# Substitutions in a minibinder against a DUF4298 domain-containing protein

The target is a DUF4298 domain-containing protein from Corynebacterium.

Target sequence: MPAPSTCVERAGNVICAYNGTMAAEQMKRIQVNDERLTQITRFNNAHENFPEDLAQAWDTLKPLIAYYEGQWSRDLAETDAAYGVLSEDGVWNEMGNFYDLLKELSQVSTRIIEEYEGENAVE

Starting binder sequence: MSLLEQVREASEELEEIPVEGFDDPIARKELEVLRRRMRRLLNGEPASGDADPASLARWRAFADGSNEFYLRFALRMLNAGIEEFREVLARSQ

A model of the two together, with the target as the first chain:
Amino acid sequence: MPAPSTCVERAGNVICAYNGTMAAEQMKRIQVNDERLTQITRFNNAHENFPEDLAQAWDTLKPLIAYYEGQWSRDLAETDAAYGVLSEDGVWNEMGNFYDLLKELSQVSTRIIEEYEGENAVE
Amino acid sequence: MSLLEQVREASEELEEIPVEGFDDPIARKELEVLRRRMRRLLNGEPASGDADPASLARWRAFADGSNEFYLRFALRMLNAGIEEFREVLARSQ
């Protein structure tokens, strides 16, 4: 009973569990959650700069959209160059892809934050 | 008036600019490019016949008036083009 590891008190008695089942279950619980910590730590480190990267992507896309609104049609009229930016749908499609990405991120982020903060506080 | 109705109205205004009054052939071609683009958008006709499902969905959402992002962009593009081409016409006369 008095394992080197654990003794617990129940119903006014000291019960020392040998390290068999309790220690094995405790160690497994620790190992599972240590791996979860490792995974979240790696995720947080890998995406630390994502908000900044997103802002930089917008800084790239915004002048491209302005180009498509204005000068694009003149350049297409004046040249036969085979650049993707002169395609009829290239800029249009990527504008839409970026917008859809933002909408999905907003929806997922809002849902996770609400769960994290307890949308309906249980109190 | 809905955003789609505004886009259609601006597209009609663009179509009414008398391109034969332009003396600059590049300006004529530029106006034709914009007209063709707007006609395809309003008819739901992508430039590529093999557009992927997400692109097709966005084209349909534009044509049925449910994609406010694209409708607002198209309206800005049309209004900028109309202003530009009316200036070209004024300079040509």
């Amino acid at each position: 009973m008095p394992a080197p590891s654990t003794c617990v008190e129940r119903a006014g008695n000291v019960i020392c569990a040998y390290n068999g089942t309790m220690a094995a279950e405790q160690m497994k619980r620790i190992q599972v959650n240590d791996e979860r910590l490792t995974q979240i730590t790696r995720f947080n480190n890998a995406h630390e700069n994502f908000p900044e990267d997103l802002a930089q992507a917008w800084d790239t896309l915004k002048p491209l959209i302005a180009y498509y609104e204005g000068q694009w049609s003149r350049d297409l009229a004046e040249t036969d160059a085979a650049y993707g930016v002169l395609s009829e749908d290239g800029v249009w499609n990527e504008m839409g892809n970026f917008y859809d990405l933002l909408k999905e991120l907003s929806q997922v982020s809002t849902r996770i934050i609400e769960e994290y903060e307890g949308e309906n506080a249980v109190e | 008036m809905s955003l789609l109705e505004q886009v259609r109205e601006a597209s009609e205004e663009l179509e009414e600019i008398p391109v034969e009054g332009f003396d600059d052939p590049i300006a004529r071609k530029e106006l034709e490019v914009l007209r063709r683009r707007m006609r395809r958008l309003l008819n739901g006709e992508p430039a590529s016949g093999d557009a992927d499902p997400a692109s097709l969905a966005r084209w349909r959402a534009f044509a049925d008036g449910s994609n406010e992002f694209y409708l607002r962009f198209a309206l800005r593009m049309l209004n900028a083009g109309i202003e530009e081409f009316r200036e070209v016409l004024a300079r040509s006369q």

Every structure and outcome here reflects how a predictive model sees the interface, and none is a laboratory measurement.

## F69Y

What happens when F69, in the binder's fourth helix, gains a hydroxyl? The variant ranks level with its parent, the best design so far, and is not kept. F69 rests against target M95 and Y99. The tyrosine cannot be placed reliably, so its contacts offer no explanation.

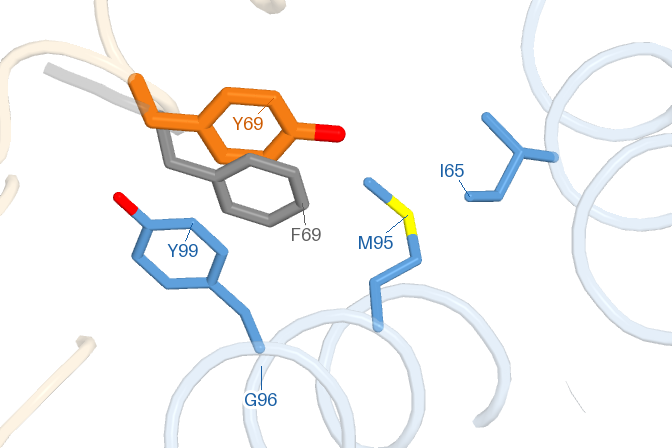
F69Y beside target I65, M95, G96 and Y99, with the old side chain gray, the new one orange and target residues blue. Only one of the repeated predictions is pictured each time, with dashes for its possible hydrogen bonds; the description keeps to bonds found in a majority of the models.

## S55V/W59Y

How does the binder fare with valine at 55 and tyrosine at 59, both in helix 3? It ranks higher and becomes the parent. S55 only grazes target N93, whereas valine packs against it. W59 lies against target D89, and tyrosine keeps that contact while adding a hydrogen bond to D89 and packing against target W92. Either change could help, but this pairing cannot separate them.

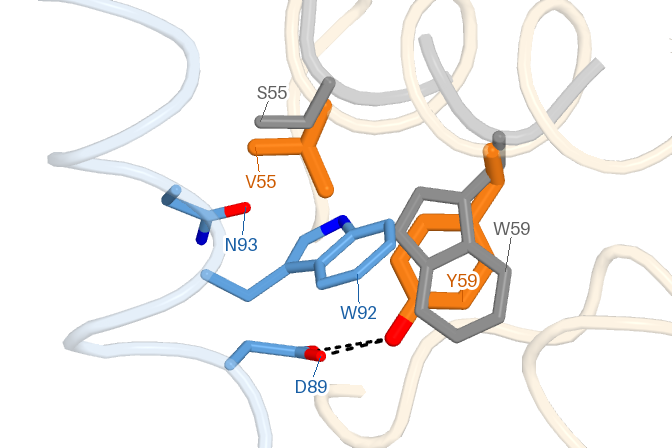
S55V/W59Y with target D89, W92 and N93.

## F73S

What follows from replacing the binder's F73, in helix 4, with serine? The variant is expected to be a much stronger binder, and F73S is carried forward. Phenylalanine touches target I65, Y68, E69, W92 and M95, and serine trades all this for a hydrogen bond to E69. The ring may crowd the site, while a small hydroxyl suits the neighboring carboxylate. Extensive contact need not mean a comfortable fit.

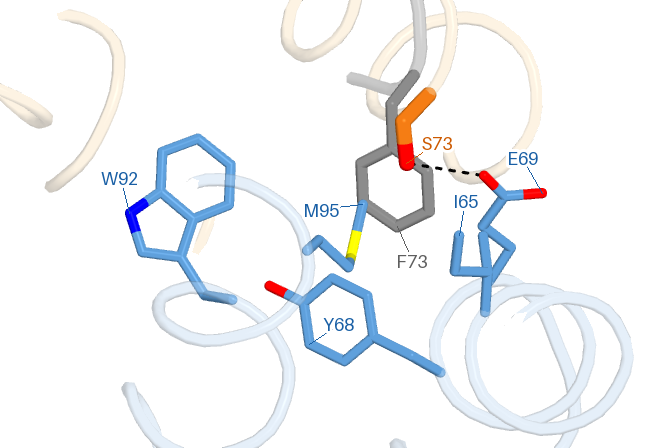
F73S among target I65, Y68, E69, W92 and M95.

## R37K

Does it matter whether binder position 37, in helix 2, holds arginine or lysine? The ranking hardly moves, so the parent stays. Both residues hydrogen-bond to target Y68 and the E88 backbone, lie against W72 and form a salt bridge with D89. Lysine, also long and positively charged, appears to do much the same job.

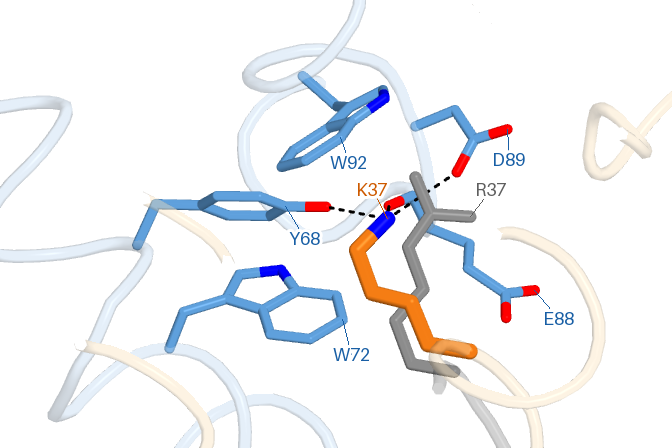
R37K with target Y68, W72, E88, D89 and W92.

## Y59R/S73T

What do arginine at binder position 59 and threonine at 73 do together? They rank far lower and are dropped. R59 forms a salt bridge with target D89 in place of tyrosine's hydrogen bond and packing. T73 presses against target E69 and M95 but loses serine's hydrogen bond to E69. An extra methyl group in a tight site could be the trouble, although the arginine may also contribute.

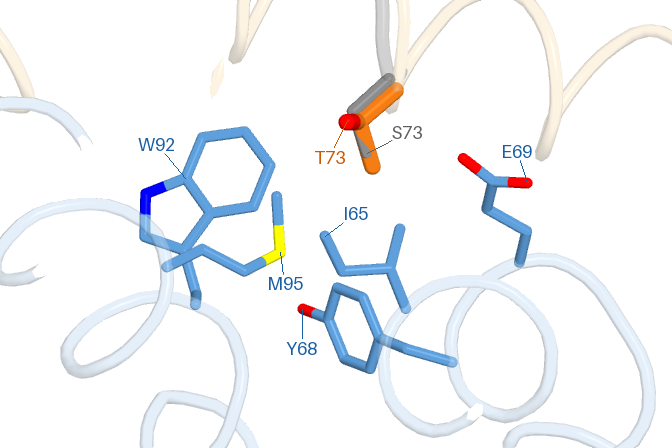
S73T among target I65, Y68, E69, W92 and M95.

## V33N/Y70F

How does the binder respond to asparagine at 33 in helix 2 and phenylalanine at 70 in helix 4? Predicted binding is much weaker, and the parent stands. V33 packs against target S73 and L76, while asparagine only brushes L76 and A77. F70 keeps tyrosine's contacts with target W92, M95 and G96, but has no hydroxyl to bond to the W92 backbone. Either loss, or both, could explain the fall.

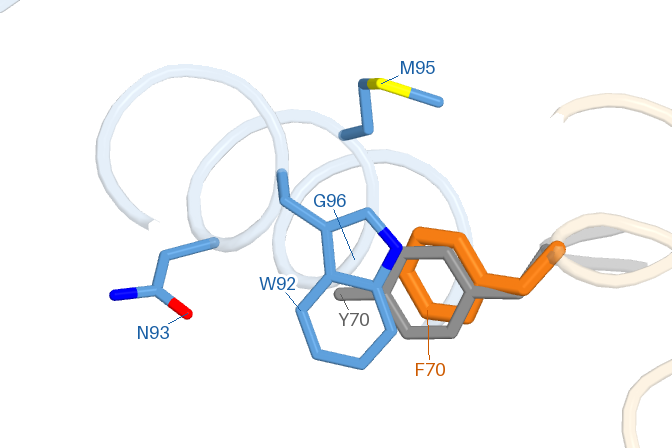
Y70F beside target W92, N93, M95 and G96.

## Y70L/M77Y

Where does a variant with leucine at 70 and tyrosine at 77, both in binder helix 4, rank? It ranks lower and is set aside. Leucine still touches target W92 and M95, but gives up G96 and the bond to the W92 backbone. M77 lies against target Y68, E69 and W72; tyrosine loses Y68 and gains a hydrogen bond to target S73. That bond apparently cannot offset the losses, though neither substitution can be blamed alone.

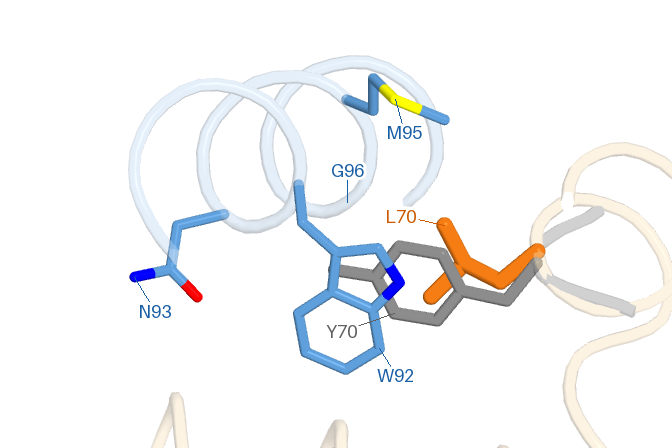
Y70L with target W92, N93, M95 and G96.

## V33L

What if the binder's V33 is lengthened to leucine? Expected binding is about the same, and valine stays. The side chain's contacts shift from target S73 and L76 to L76 and A77. This spot seems to accept either aliphatic residue, perhaps because both preserve nonpolar contact with L76.

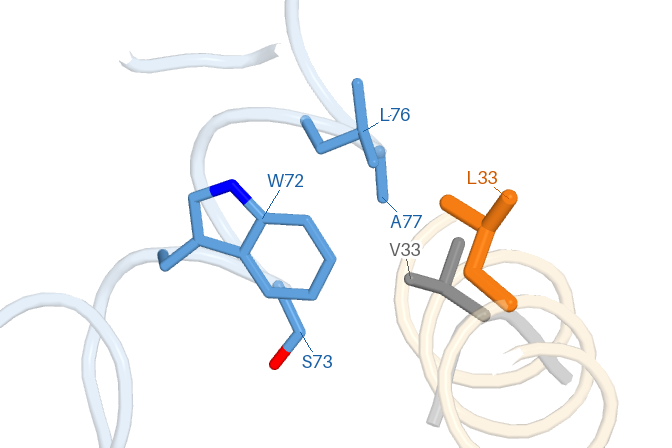
V33L near target W72, S73, L76 and A77.

## Y70Q

What is the effect of glutamine in place of the binder's Y70? The variant ranks far lower and is discarded. Like tyrosine, glutamine bonds to the backbone of target W92 and touches W92, M95 and G96, so these contacts do not explain the drop. A rigid aromatic ring may cover this surface better than a flexible polar chain. Hydrogen bonds also shift elsewhere: binder N67 gains them to target G96 and D100, while binder R37 and R58 lose theirs to E88 and N97, respectively.

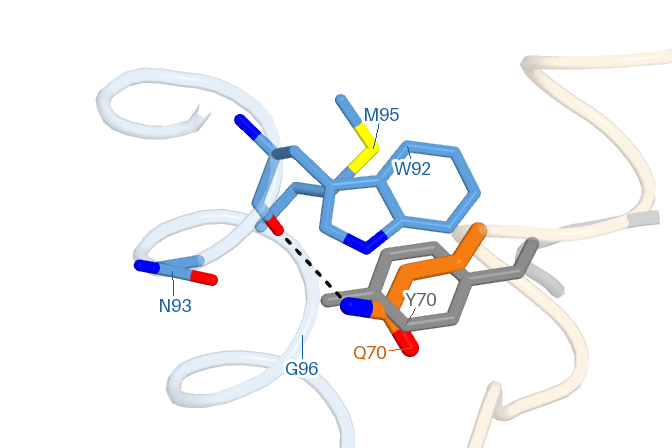
Y70Q beside target W92, N93, M95 and G96.

## R37H

How does histidine compare with arginine at binder position 37? It ranks higher, making this variant the new parent. Histidine keeps the hydrogen bond to target Y68 and packs against Y68 and W72, giving up arginine's contacts with E88 and its salt bridge to D89. Elsewhere, binder A47 now meets target D89, and binder R58 meets G96. Lysine touches the same aromatic pair without benefit, so the advantage may lie in histidine's compact ring.

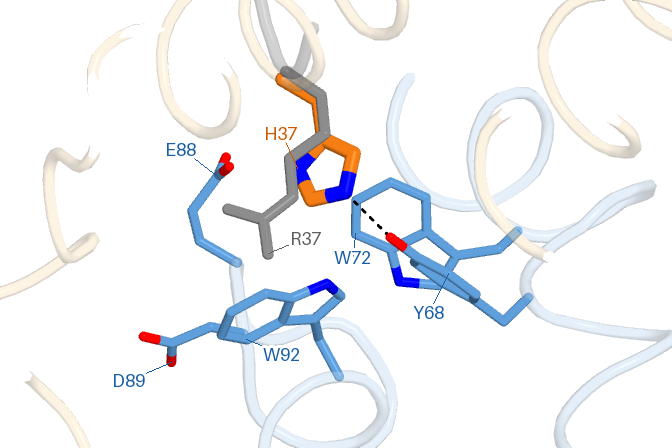
R37H with target Y68, W72, E88, D89 and W92.

## R40E/M77Q

What comes of glutamate at 40, in binder helix 2, together with glutamine at 77? This variant is expected to be a weaker binder, and neither substitution is kept. R40 forms a salt bridge with target E88, whereas glutamate puts a like charge beside it. Q77 adds hydrogen bonds to target Y68 but loses methionine's contact with W72. Charge repulsion and poorer nonpolar packing are both plausible causes.

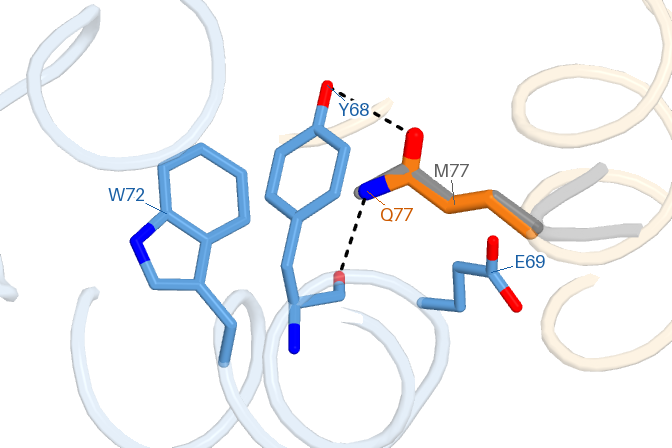
M77Q next to target Y68, E69 and W72.

## R58V

What does valine do in place of R58, in the binder's third helix? The design ranks far lower, so arginine remains. R58 stretches along target W92, G96 and N97 and forms a salt bridge with D100, while valine scarcely reaches W92 or D100. Binder Y70 also loses its bond to the W92 backbone. Length and positive charge probably both matter here, though valine removes them together.

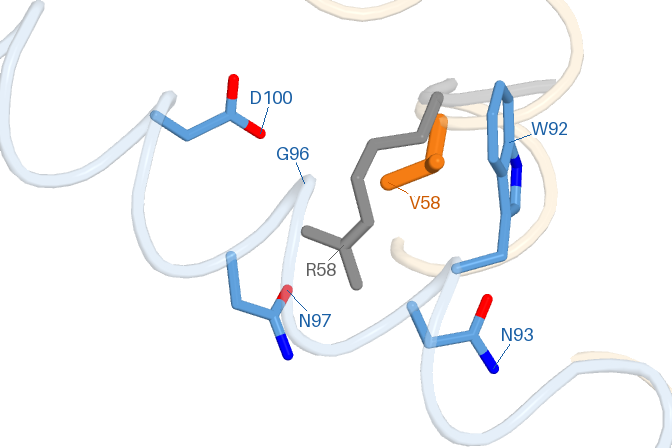
R58V among target W92, N93, G96, N97 and D100.

## V55S

What happens when binder position 55 returns to serine? The rank is essentially unchanged, and the parent keeps V55. In this parent, valine makes only glancing contact with target N93, as does serine. Valine therefore seems to add little at this stage, whatever its part in S55V/W59Y.

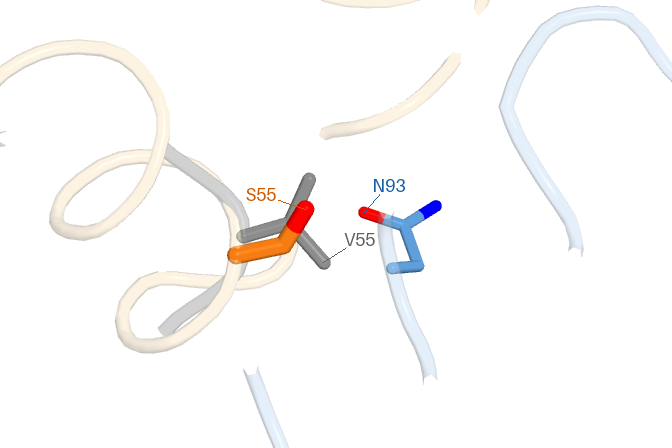
V55S beside target N93.

## K29R

How does exchanging K29 for arginine, in helix 2, affect the binder? It is predicted to bind about as well as the parent, which is retained. Both side chains rest on target A77 and hydrogen-bond to its backbone. The larger charged group finds no additional partner, consistent with the even result.

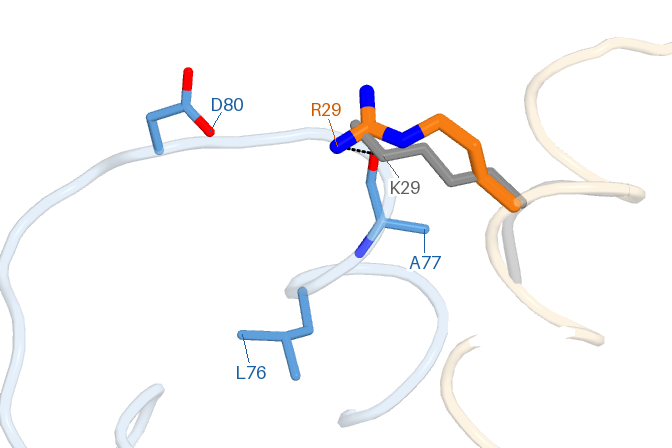
K29R near target L76, A77 and D80.

## S73M

Where does methionine at binder position 73 leave the design? It ranks far below the parent, and serine stays. Methionine loses the hydrogen bond to target E69 and contacts I65, Y68, E69, W92 and M95, just as phenylalanine does. Both bulky nonpolar residues fare much worse than serine in single substitutions, which suggests that this site favors a small polar one. Size and hydrogen bonding cannot be told apart as causes.

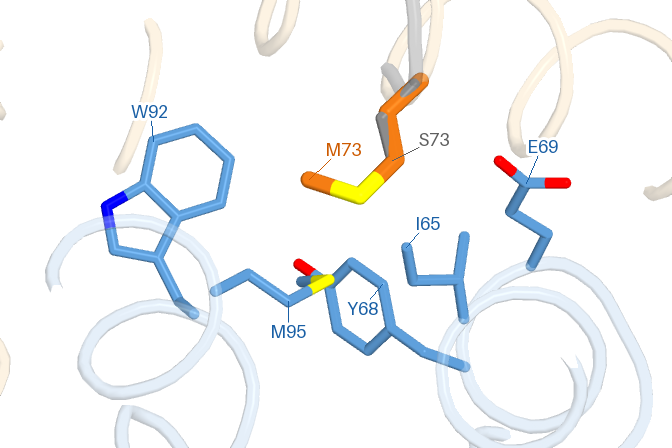
S73M among target I65, Y68, E69, W92 and M95.

## M77R

What results from changing the binder's M77 to arginine? A much weaker binder is expected, and the substitution is not adopted. Methionine lies against target Y68, E69 and W72. Arginine leaves both aromatic rings, instead lying along target E69 and G70 and bonding to their backbones and to target S73. As with tyrosine and glutamine here, new hydrogen bonds seem a poor exchange for nonpolar contact with both rings.

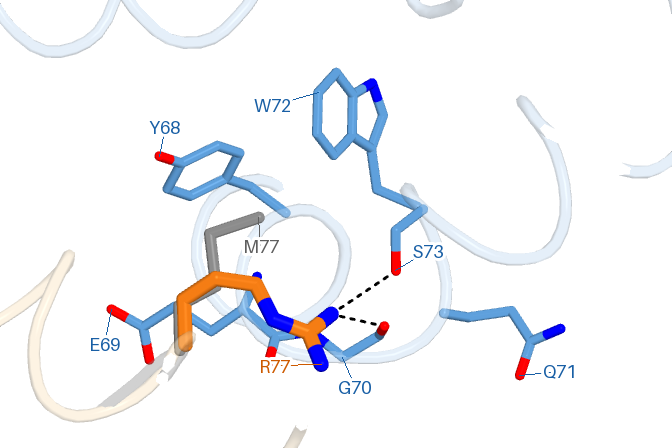
M77R with target Y68, E69, G70, Q71, W72 and S73.

## Y59G

What if glycine replaces the binder's Y59? The variant ranks alongside the parent, which keeps its tyrosine. Y59 hydrogen-bonds to target D89 and touches W92, whereas glycine makes no lasting contact. Those interactions appear dispensable in this parent. Since V55S is also neutral, the earlier gain from S55V/W59Y might reflect removal of the bulky tryptophan, but no variant tests that alone.

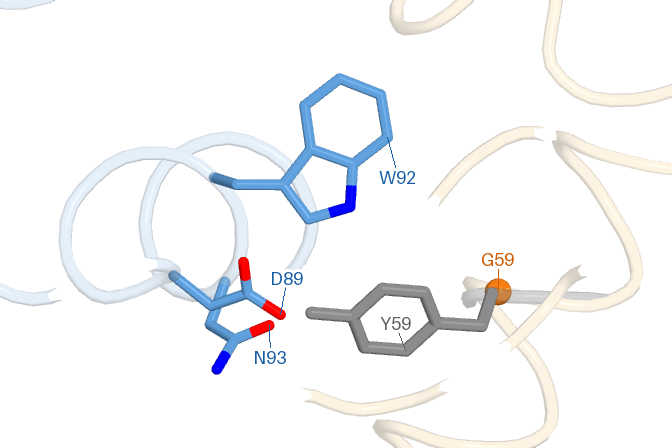
Y59G near target D89, W92 and N93.

## R37H/S55V/W59Y/F73S

The best design overall carries these four substitutions. It ranks far higher than the start, and its interface is predicted with confidence.

Final binder sequence: MSLLEQVREASEELEEIPVEGFDDPIARKELEVLRRHMRRLLNGEPASGDADPAVLARYRAFADGSNEFYLRSALRMLNAGIEEFREVLARSQ

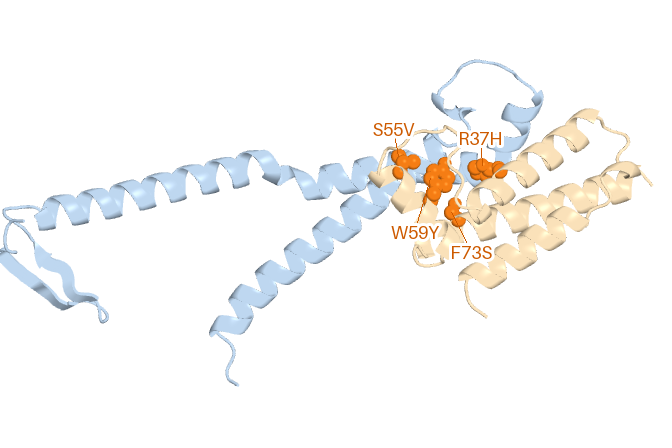
The final complex, with the target pale blue, the binder pale orange and the side chains that differ from the start as orange spheres.

What does this target want from a binder? Around target W92 and G96, the predictions favor a long, positive arginine at binder position 58, reaching target D100, and tyrosine at 70, offering both a ring and a hydrogen bond to the target backbone. Around target Y68, E69 and W72, they favor a small serine at binder position 73, a flexible nonpolar methionine at 77, and histidine over arginine or lysine at 37.

Evidence from paired substitutions is less direct, but supports a positive charge at binder position 40, facing target E88, and an aliphatic residue at 33, where valine and leucine rank alike. Binder positions 29, 55, 59 and 69 tolerate the single substitutions tried.

The predictions disfavor bulk at binder position 73, valine at 58, glutamine at 70 and arginine at 77. More generally, they argue against giving up packing on the target's aromatic residues at 58 or 77, and against forcing such packing at 73.